# Substitutions in an antibody Fv against dynein light chain

The target was dynein light chain from Ascidiacea.

Target sequence: NQVKAEIKKKQVSGKLEKGILNIAKHAAKHCKTDKEKAEYIKGELDEEFGGPWNVIVGKKFGGVITHIPDHFIYFNIKAVFHLIYSTRNMKGVV

Starting Fv, with VH and VL each numbered sequentially: VH: EVQLVESGGGLVQPGGSLRLSCAASGFTLSRKQMHWVRQATGKGLEWVSGILALDITLYPDSVKGRFTISRENAKNSLYLQMNSLRAGDTAVYYCARLRLFVYEPDYGKDVWGQGTTVTVSS VL: DIQMTQSPSTLSASVGDRVTITCRASQSIDDELAWYQQKPGKAPKLLIYKASNLLSGVPSRFSGSGSGTEFTLTISSLQPDDFATYYCKQYDDLITFGQGTKVEIK

Co-folded model of the target and the binder:
Amino acid sequence: NQVKAEIKKKQVSGKLEKGILNIAKHAAKHCKTDKEKAEYIKGELDEEFGGPWNVIVGKKFGGVITHIPDHFIYFNIKAVFHLIYSTRNMKGVV
Amino acid sequence: EVQLVESGGGLVQPGGSLRLSCAASGFTLSRKQMHWVRQATGKGLEWVSGILALDITLYPDSVKGRFTISRENAKNSLYLQMNSLRAGDTAVYYCARLRLFVYEPDYGKDVWGQGTTVTVSS
Amino acid sequence: DIQMTQSPSTLSASVGDRVTITCRASQSIDDELAWYQQKPGKAPKLLIYKASNLLSGVPSRFSGSGSGTEFTLTISSLQPDDFATYYCKQYDDLITFGQGTKVEIK
């Protein structure tokens, strides 16, 4: 079955937004724990778009974060919330 | 120069096992999305396994439970353990660096090996 | 697993013809579809990603369209270099290739 994201708040668009949501969809299908989902999403984002990314996944949490422009999204897939952002833009991070 | 070189193919009886190896050079395969894709003579491409960042492994239903992908970062090598082999597993097996997600072409460039032939026959 | 069905299996065409190849997914894959070209003895070559995005260096006569379950690859004016086998690949859930479409000289 197809997994759908419900965006609550964002400052991101284009290929980056689509990539984040699709990577999170894959994590929802293939990972068992919230920690595994966070690790998977971070790893794929760092590889696909360059890093570093910060990823928080859970059913209930509070958070306040600072992010660089166009590098923030907060959304849920079913009951699982995803807070994803970057604090610096590191081209070619290895 | 970026290269992938497969080895370990051969002739095996149905029900047998083989372990394929893929040596990477010109890049570090750690954390890269690495895959095995097979192609029977005169037939289409079939993806048979992938290993992603954090060593998350993926399999289609056709090989799940029979094939195991792994890597050894110290040797910069990828492996495919194939058990309970069937005639339908006869193919050229390619090691590939390819992206499950293709959003940035610079990160999505394919690297393919030359292939190693597996023949399952009595 | 998601099945991908390509049609036709073989297509005979002449240089200059417009060629259309279709690919159908067993469930919606949104736009997570790629098209590959393969010539005998060579590795597949990526042509199109995200259903319609042409990879840099691929001739503009190639185009892709579709979303959901139905996708097309079009070659607007077939050239001698285009006689090859073409595969669609979904990457929405795992990876699945279509069976391929061999484009042959008429």
């Amino acid at each position: 079955n197809q997994v759908k994201a419900e965006i609550k708040k964002k400052q991101v668009s284009g290929k980056l937004e689509k990539g984040i949501l699709n990577i999170a969809k894959h994590a929802a299908k293939h990972c068992k724990t919230d920690k595994e989902k966070a690790e998977y999403i971070k790893g794929e984002l760092d590889e696909e778009f360059g890093g570093p990314w910060n990823v928080i996944v859970g059913k209930k949490f509070g958070g306040v974060i600072t992010h660089i422009p166009d590098h923030f999204i907060y959304f849920n897939i079913k009951a699982v919330f995803h807070l994803i952002y970057s604090t610096r833009n590191m081209k070619g991070v290895v | 120069e970026v290269q992938l070189v497969e080895s370990g193919g051969g002739l095996v009886q149905p029900g047998g096992s083989l372990r394929l190896s893929c040596a990477a050079s010109g890049f570090t395969l750690s954390r890269k999305q690495m895959h095995w894709v097979r192609q029977a003579t005169g037939k289409g491409l079939e993806w048979v396994s992938g290993i992603l960042a954090l060593d998350i492994t993926l399999y289609p239903d056709s090989v799940k439970g029979r094939f195991t992908i792994s890597r050894e970062n110290a040797k910069n090598s990828l492996y495919l353990q194939m058990n309970s082999l069937r005639a339908g597993d006869t193919a050229v097996y390619y090691c590939a660096r390819l992206r499950l997600f293709v959003y940035e072409p610079d990160y999505g460039k394919d690297v393919w090996g030359q292939g190693t032939t597996v023949t399952v026959s009595s | 697993d998601i099945q991908m069905t390509q049609s036709p299996s073989t297509l005979s065409a002449s240089v200059g013809d417009r060629v259309t190849i279709t690919c159908r997914a067993s469930q919606s894959i949104d736009d997570e579809l790629a098209w590959y070209q393969q010539k005998p003895g060579k590795a597949p070559k990526l042509l199109i990603y995200k259903a319609s995005n042409l990879l840099s260096g691929v001739p503009s006569r190639f185009s892709g369209s579709g979303s959901g379950t139905e996708f097309t690859l079009t070659i607007s004016s077939l050239q001698p270099d285009d006689f090859a086998t073409y595969y669609c690949k979904q990457y929405d859930d795992l990876i699945t290739f279509g069976q391929g479409t061999k484009v042959e000289i008429k």

All structures and effects described here were predicted by a structural model and, though plausible, were never verified by measurement.

## Trial 1: VH F101Y and VL D92S

Together, VH F101Y and VL D92S were predicted to destabilize the complex. In the parent sequence, VH F101 in CDR-H3 lay against target I23, H26 and E44, while VL D92 in CDR-L3 formed salt bridges with target K25 and K29. The variant could not be placed reliably, so its contacts were unknown. Burying a new hydroxyl or losing the negative charge could each have been costly.

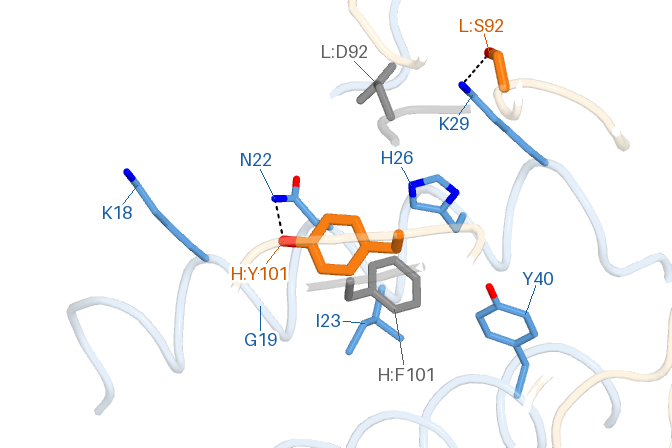
VH F101Y and VL D92S, with old side chains in gray, new ones in orange, and target residues including I23, H26 and K29 in blue. Dashes in these pictures mark polar contacts in a single prediction; the text goes by what most predictions agree on, which may be fewer bonds.

## Trial 2: VH F101H and VL E32H

The pair VH F101H and VL E32H was predicted to destabilize the complex severely. VL E32 in CDR-L1 had hydrogen-bonded to target N22, and the VH F101 ring had covered the adjacent target I23. No dependable binding mode emerged. Histidine, more polar than phenylalanine and lacking glutamate's negative charge, may have suited neither site, but the effects were not separated.

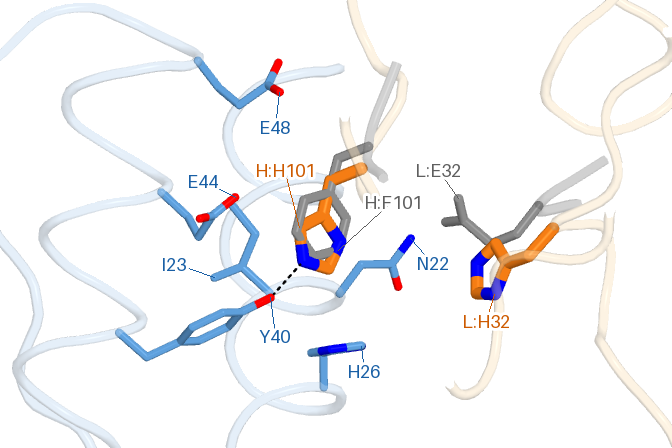
VH F101H and VL E32H near target N22, I23, H26 and E44.

## Trial 3: VL D31Y

On its own, VL D31Y was predicted to destabilize the complex. The CDR-L1 aspartate had only grazed target K18, and the position of the tyrosine was uncertain. So light a contact explained little, although a longer-range attraction to the lysine may have been lost.

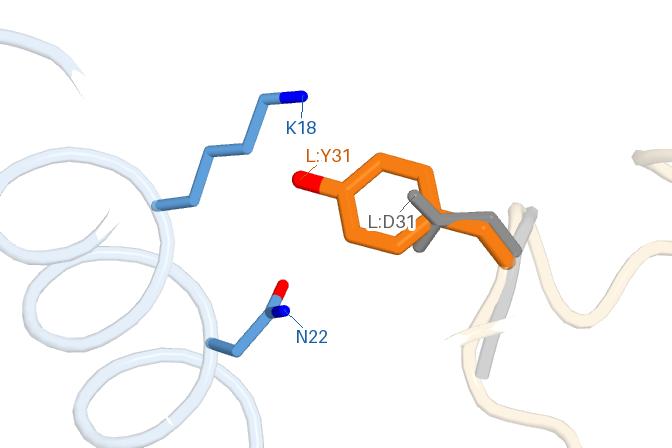
VL D31Y beside target K18 and N22, with the variant superimposed on the parent pose.

## Trial 4: VL D31E and L94Y

A less stable complex was predicted for VL D31E with VL L94Y. The first kept the negative charge near target K18 on a longer side chain. The second put an aromatic ring at a CDR-L3 position that had made no persistent contact with the target. The variant had no trustworthy pose, and the earlier contacts did not explain the result.

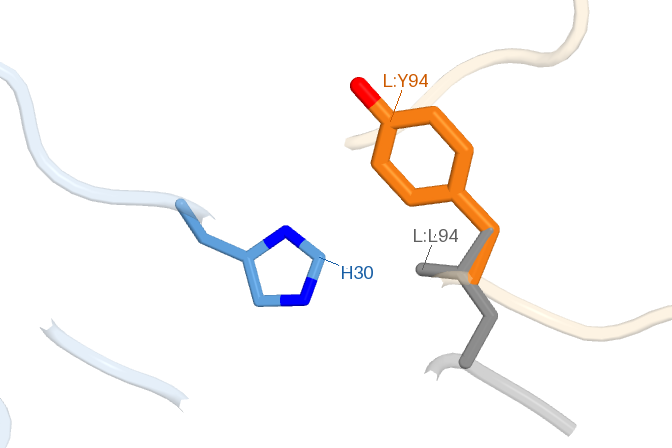
VL L94Y shown with target H30.

## Trial 5: VH L58V, VL S28N and VL Y91R

Combining VH L58V, VL S28N and VL Y91R was predicted to destabilize the complex. VH L58 in CDR-H2 had rested on target H30, VL Y91 in CDR-L3 had brushed target H26, and VL S28 in CDR-L1 had lacked a steady partner. The new contacts could not be assigned. Valine's shorter reach or arginine's charge near a lysine-bearing helix were possible causes.

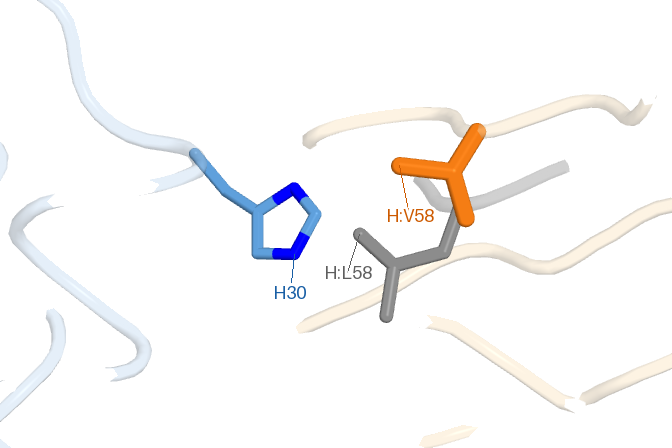
VH L58V next to target H30.

## Trial 6: VH I56V

VH I56V was predicted to destabilize the complex, and the starting design remained the parent sequence. The CDR-H2 isoleucine had leaned against target Y40. Although the variant's pose was unresolved, a penalty for removing a single carbon suggested that this position needed enough nonpolar reach to meet the tyrosine.

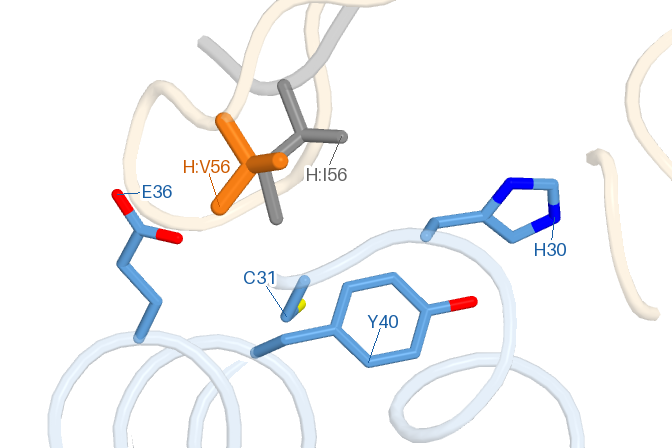
VH I56V among target H30, C31, E36 and Y40.

## Trial 7: VH P105S

VH P105S was predicted to stabilize the complex and entered the parent sequence. Neither proline nor serine at this CDR-H3 position touched the target consistently, but VH L54 in CDR-H2 gained a contact with target E36. The benefit was presumably indirect: releasing proline's backbone constraint may have let the loop, and with it the Fv, settle differently.

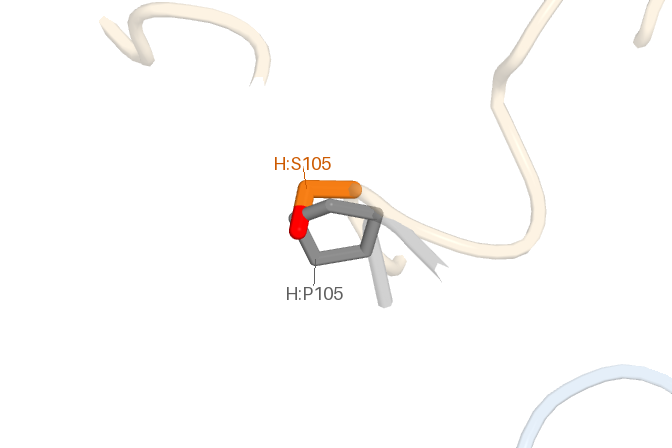
VH P105S, with no target residue near enough to be drawn.

## Trial 8: VH L54A

Predicted stability was essentially unchanged by VH L54A, which was not adopted in this trial. Leucine had contacted target E36, E39 and Y40, whereas alanine reached only E39. The extra contacts apparently added little, perhaps because a large nonpolar side chain gains little from a partly acidic surface.

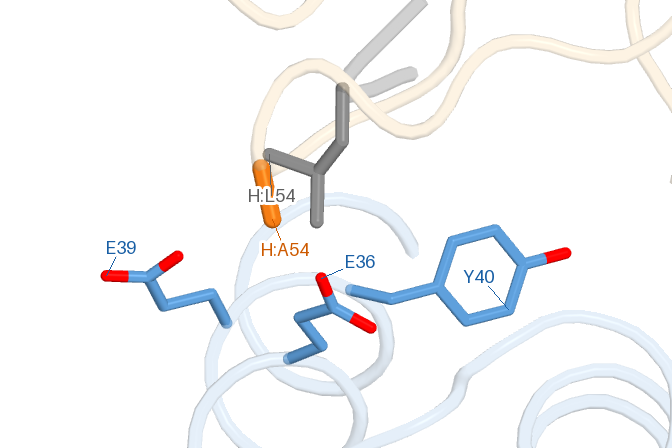
VH L54A facing target E36, E39 and Y40.

## Trial 9: VH A53G

The CDR-H2 substitution VH A53G was predicted to destabilize the complex. Alanine had sat against target Y40, which glycine hardly reached. VH L52 also lost its contact with Y40, and VH Q33 lost its hydrogen bond to target E44. New contacts from VH F101 to target E44 and from VH E104 to target K15 evidently did not compensate. The methyl group may have provided both packing and a stiffer loop.

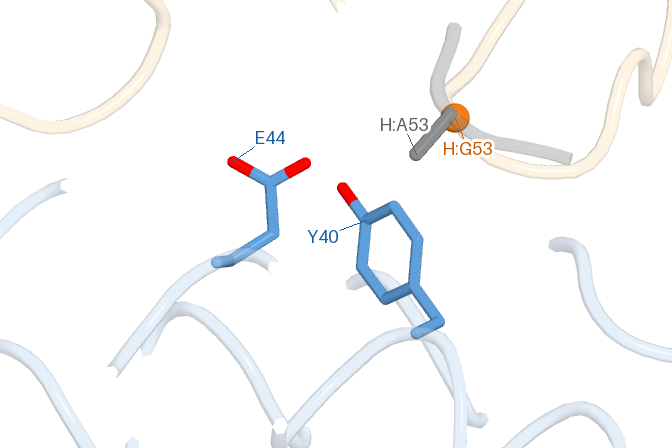
VH A53G alongside target Y40 and E44.

## Trial 10: VH A53G and Y103W

When VH A53G was paired with VH Y103W, the prediction was a destabilized complex. In CDR-H3, tryptophan retained the tyrosine's contacts with target G19, E48 and F49 and added target I23. Glycine again fell short of target Y40, the bond from VH Q33 to target E44 disappeared, and VH K32 parted from target E47. Since A53G was unfavorable alone, the trial showed only that the larger ring did not rescue it.

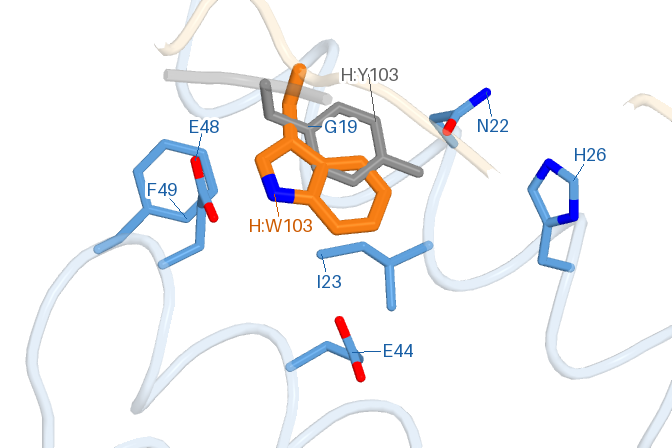
VH Y103W with target residues including G19, I23, E48 and F49.

## Trial 11: VH L58F and Y107M

VH L58F with VH Y107M was predicted to destabilize the complex. Phenylalanine met target H30 as leucine had. In CDR-H3, methionine kept the contact with target E48 but lost the tyrosine's packing against target E47 and its hydrogen bond to that residue's backbone. VH F101 gained target E44, but VH A53 and L54 left target Y40, and VL E32 lost its bond to target N22. These scattered losses suggested a shifted fit, which either substitution could have caused.

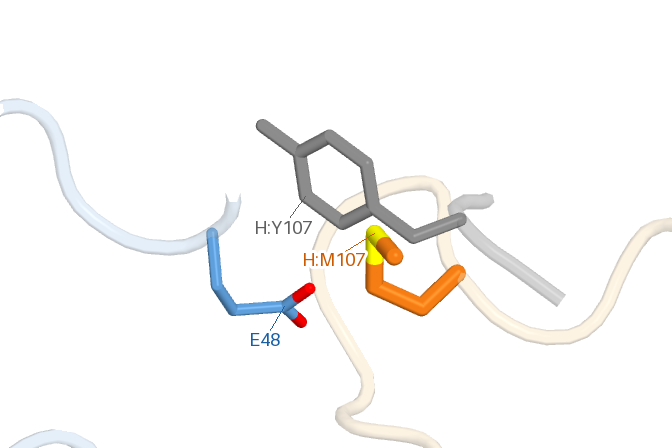
VH Y107M near target E48, with the parent Fv superimposed on the new pose.

## Trial 12: VH R99H, VL Y91S and VL D93Q

The set VH R99H, VL Y91S and VL D93Q left predicted stability about level and was not retained. At VH 99 in CDR-H3, a salt bridge to target E48 gave way to a faint contact with target E44. VL S91 lost the light touch on target H26, and VL 93 traded a marginal contact with target K29 for another with target N1.

Elsewhere, VH R31 gained target G43, while VH Q33, L52 and Y103 lost their interactions with target E44, Y40 and F49, respectively. The contacts did not explain why these losses were tolerated.

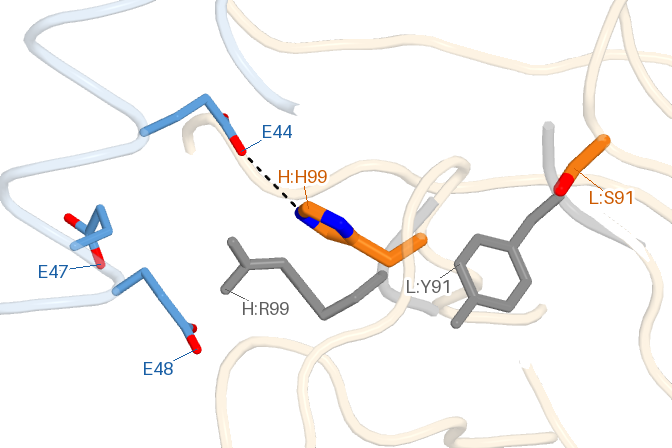
VH R99H and VL Y91S, shown with target E44, E47 and E48.

## Trial 13: VH R99K and VL S28T

Stabilization of the complex was predicted for VH R99K with VL S28T, and both were carried forward. Lysine preserved the salt bridge to target E48, and threonine skimmed target Q2 as serine had in the parent sequence. VH F101 gained a contact with target E44, while VH K32 lost one with target E47. Lysine's smaller charged group may have fitted this acidic patch more easily, but neither substitution was tested alone.

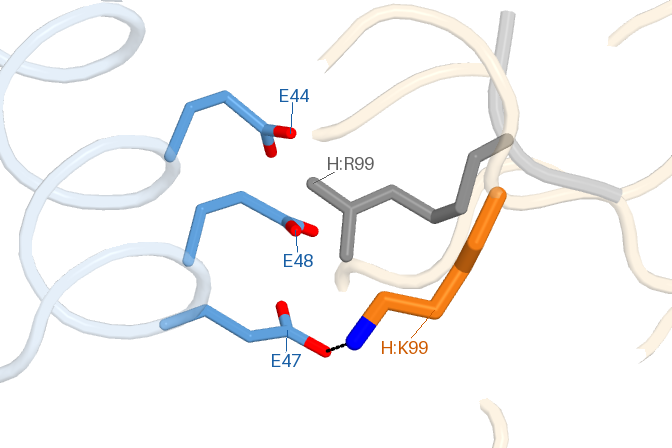
VH R99K opposite target E44, E47 and E48.

## Trial 14: VH L52A, A53G and L54A

Making VH L52A, A53G and L54A together in CDR-H2 was predicted to destabilize the complex. VH A52 kept target Y40 but lost H30, and VH A54 kept target E39 but lost Y40. Glycine exchanged the contact with Y40 for a backbone hydrogen bond to target E44. VH K32, Q33 and I56 gained contacts with target E47, E44 and E36, respectively. Added loop flexibility or lost packing may have outweighed those gains.

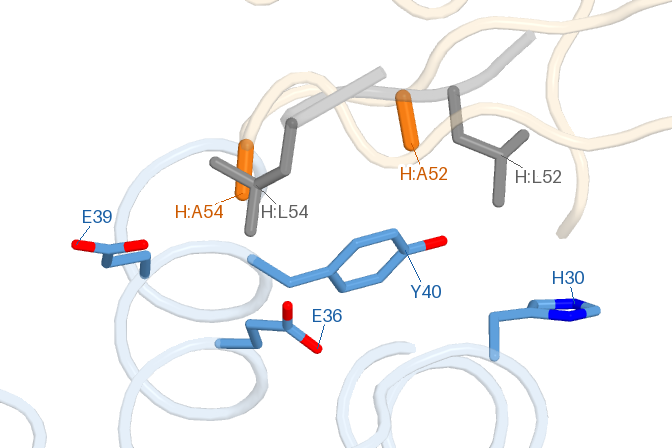
VH L52A and L54A with target H30, E36, E39 and Y40.

## Trial 15: VH L52A and L54A

VH L52A and L54A were predicted to stabilize the complex and joined the parent sequence. The alanines again contacted target Y40 and E39, giving up the leucines' wider reach. The same gains appeared at VH K32, Q33 and I56, although VL D30 lost a hydrogen bond to target Q2. Smaller side chains probably allowed their neighbors closer to the target helix.

This variant differed from that of trial 14 only in retaining VH A53, which isolated glycine as the liability there and agreed with trial 9.

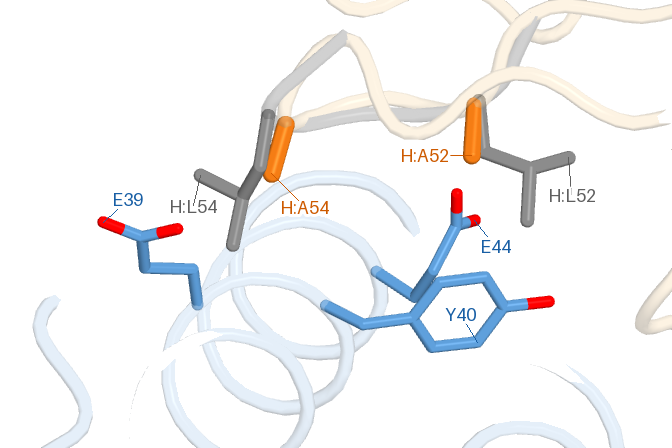
VH L52A and L54A near target E39, Y40 and E44, with the parent Fv superimposed on the new pose.

## Trial 16: VH F101R, VH Y103S and VL D30V

VH F101R, VH Y103S and VL D30V were together predicted to destabilize the complex greatly. Arginine stayed against target I23 and H26, added N22 and formed salt bridges with E44 and E48, but lost Y40. Serine hydrogen-bonded to target E48 but gave up the tyrosine's contacts with target K18, G19, N22 and F49. In CDR-L1, valine removed a salt bridge to target K25, and VH E104 also lost a backbone hydrogen bond to target E48.

The new salt bridges thus did not offset the combined losses. Stripping aromatic cover from the nonpolar surface around target G19, I23 and F49 was a plausible cause, though it was not isolated.

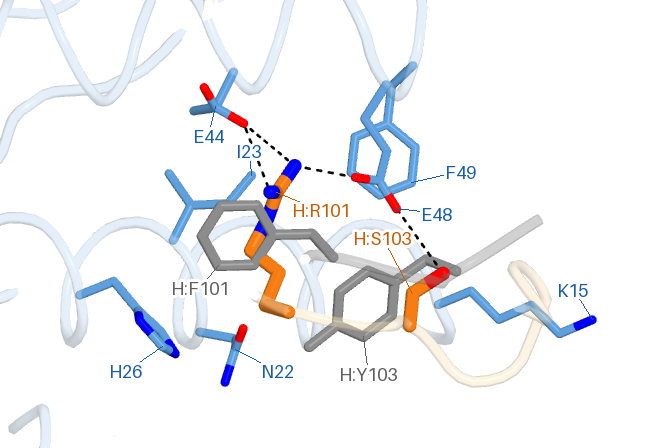
VH F101R and Y103S amid target residues including N22, I23, H26, E44, E48 and F49.

## Trial 17: VH Y107R, VH G108A and VL Y91W

The combination of VH Y107R, VH G108A and VL Y91W was predicted to stabilize the complex and was kept. In this parent sequence, VH Y107 no longer had a lasting target contact, and arginine came only into glancing contact with target E48. VH 108 had no steady partner before or after, and VL W91 brushed target H26 as tyrosine had. These contacts did not account for the gain. Attraction to the acidic patch, a stiffer CDR-H3 or better packing within the Fv might have contributed.

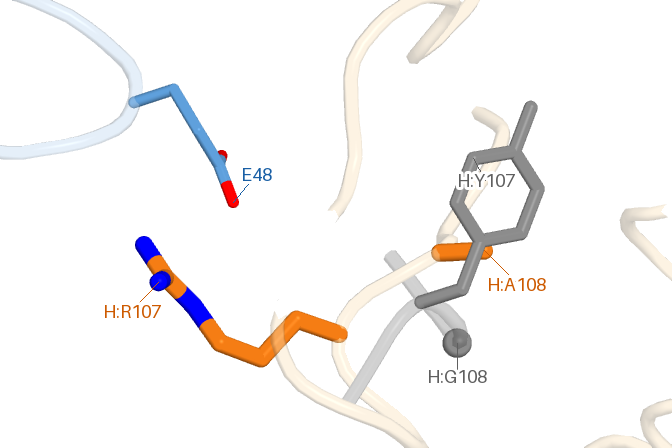
VH Y107R and G108A, shown with target E48.

## The resulting design

The best design came from trial 17 and carried VH L52A, L54A, R99K, P105S, Y107R and G108A, with VL S28T and Y91W. Its complex was predicted to be far more stable than the starting one, and its interface was modelled with moderate confidence.

Final Fv: VH: EVQLVESGGGLVQPGGSLRLSCAASGFTLSRKQMHWVRQATGKGLEWVSGIAAADITLYPDSVKGRFTISRENAKNSLYLQMNSLRAGDTAVYYCARLKLFVYESDRAKDVWGQGTTVTVSS VL: DIQMTQSPSTLSASVGDRVTITCRASQTIDDELAWYQQKPGKAPKLLIYKASNLLSGVPSRFSGSGSGTEFTLTISSLQPDDFATYYCKQWDDLITFGQGTKVEIK

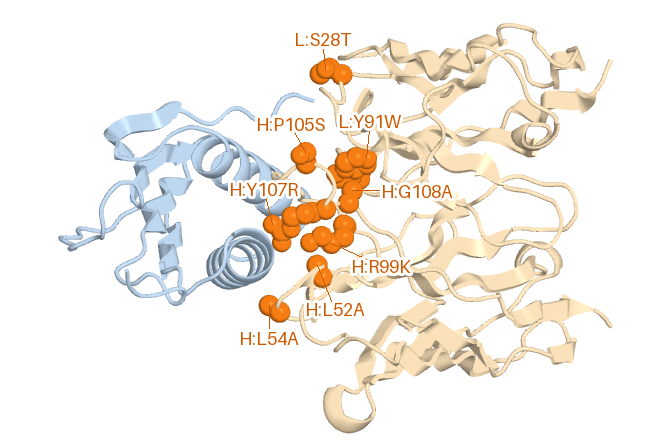
The whole final complex, with the target in pale blue, the Fv in pale orange and side chains that differ from the start as orange spheres.

## What the predictions favored for this target

The predictions favored an aromatic center in CDR-H3. VH F101 lay against target I23, H26, Y40 and E44, while VH Y103 covered target K18, G19 and F49 and hydrogen-bonded to N22 and, through its backbone, E48. Every variant with a more polar residue at VH 101 fared worse, although each also carried other substitutions.

Along the helix bearing target Y40, they favored a compact CDR-H2, with alanines at VH 52, 53 and 54. Beside these, the larger aliphatic VH I56 reached target C31, E36 and Y40, and VH L58 met target H30.

Around this center, the favored design matched local charge. VH K32 and K99 paired with target E47 and E48, and VH Q33 hydrogen-bonded to target E44. On the more basic helix, VL D92 paired with target K29, and VL E32 hydrogen-bonded to target N22 and H26. Away from direct contact, serine was preferred to proline at VH 105.

The clearest substitutions to avoid were VH A53G, VH I56V and VL D31Y, each predicted to destabilize the complex on its own. The largest predicted losses came when VH F101 was replaced by histidine or arginine together with changes at other contacting positions.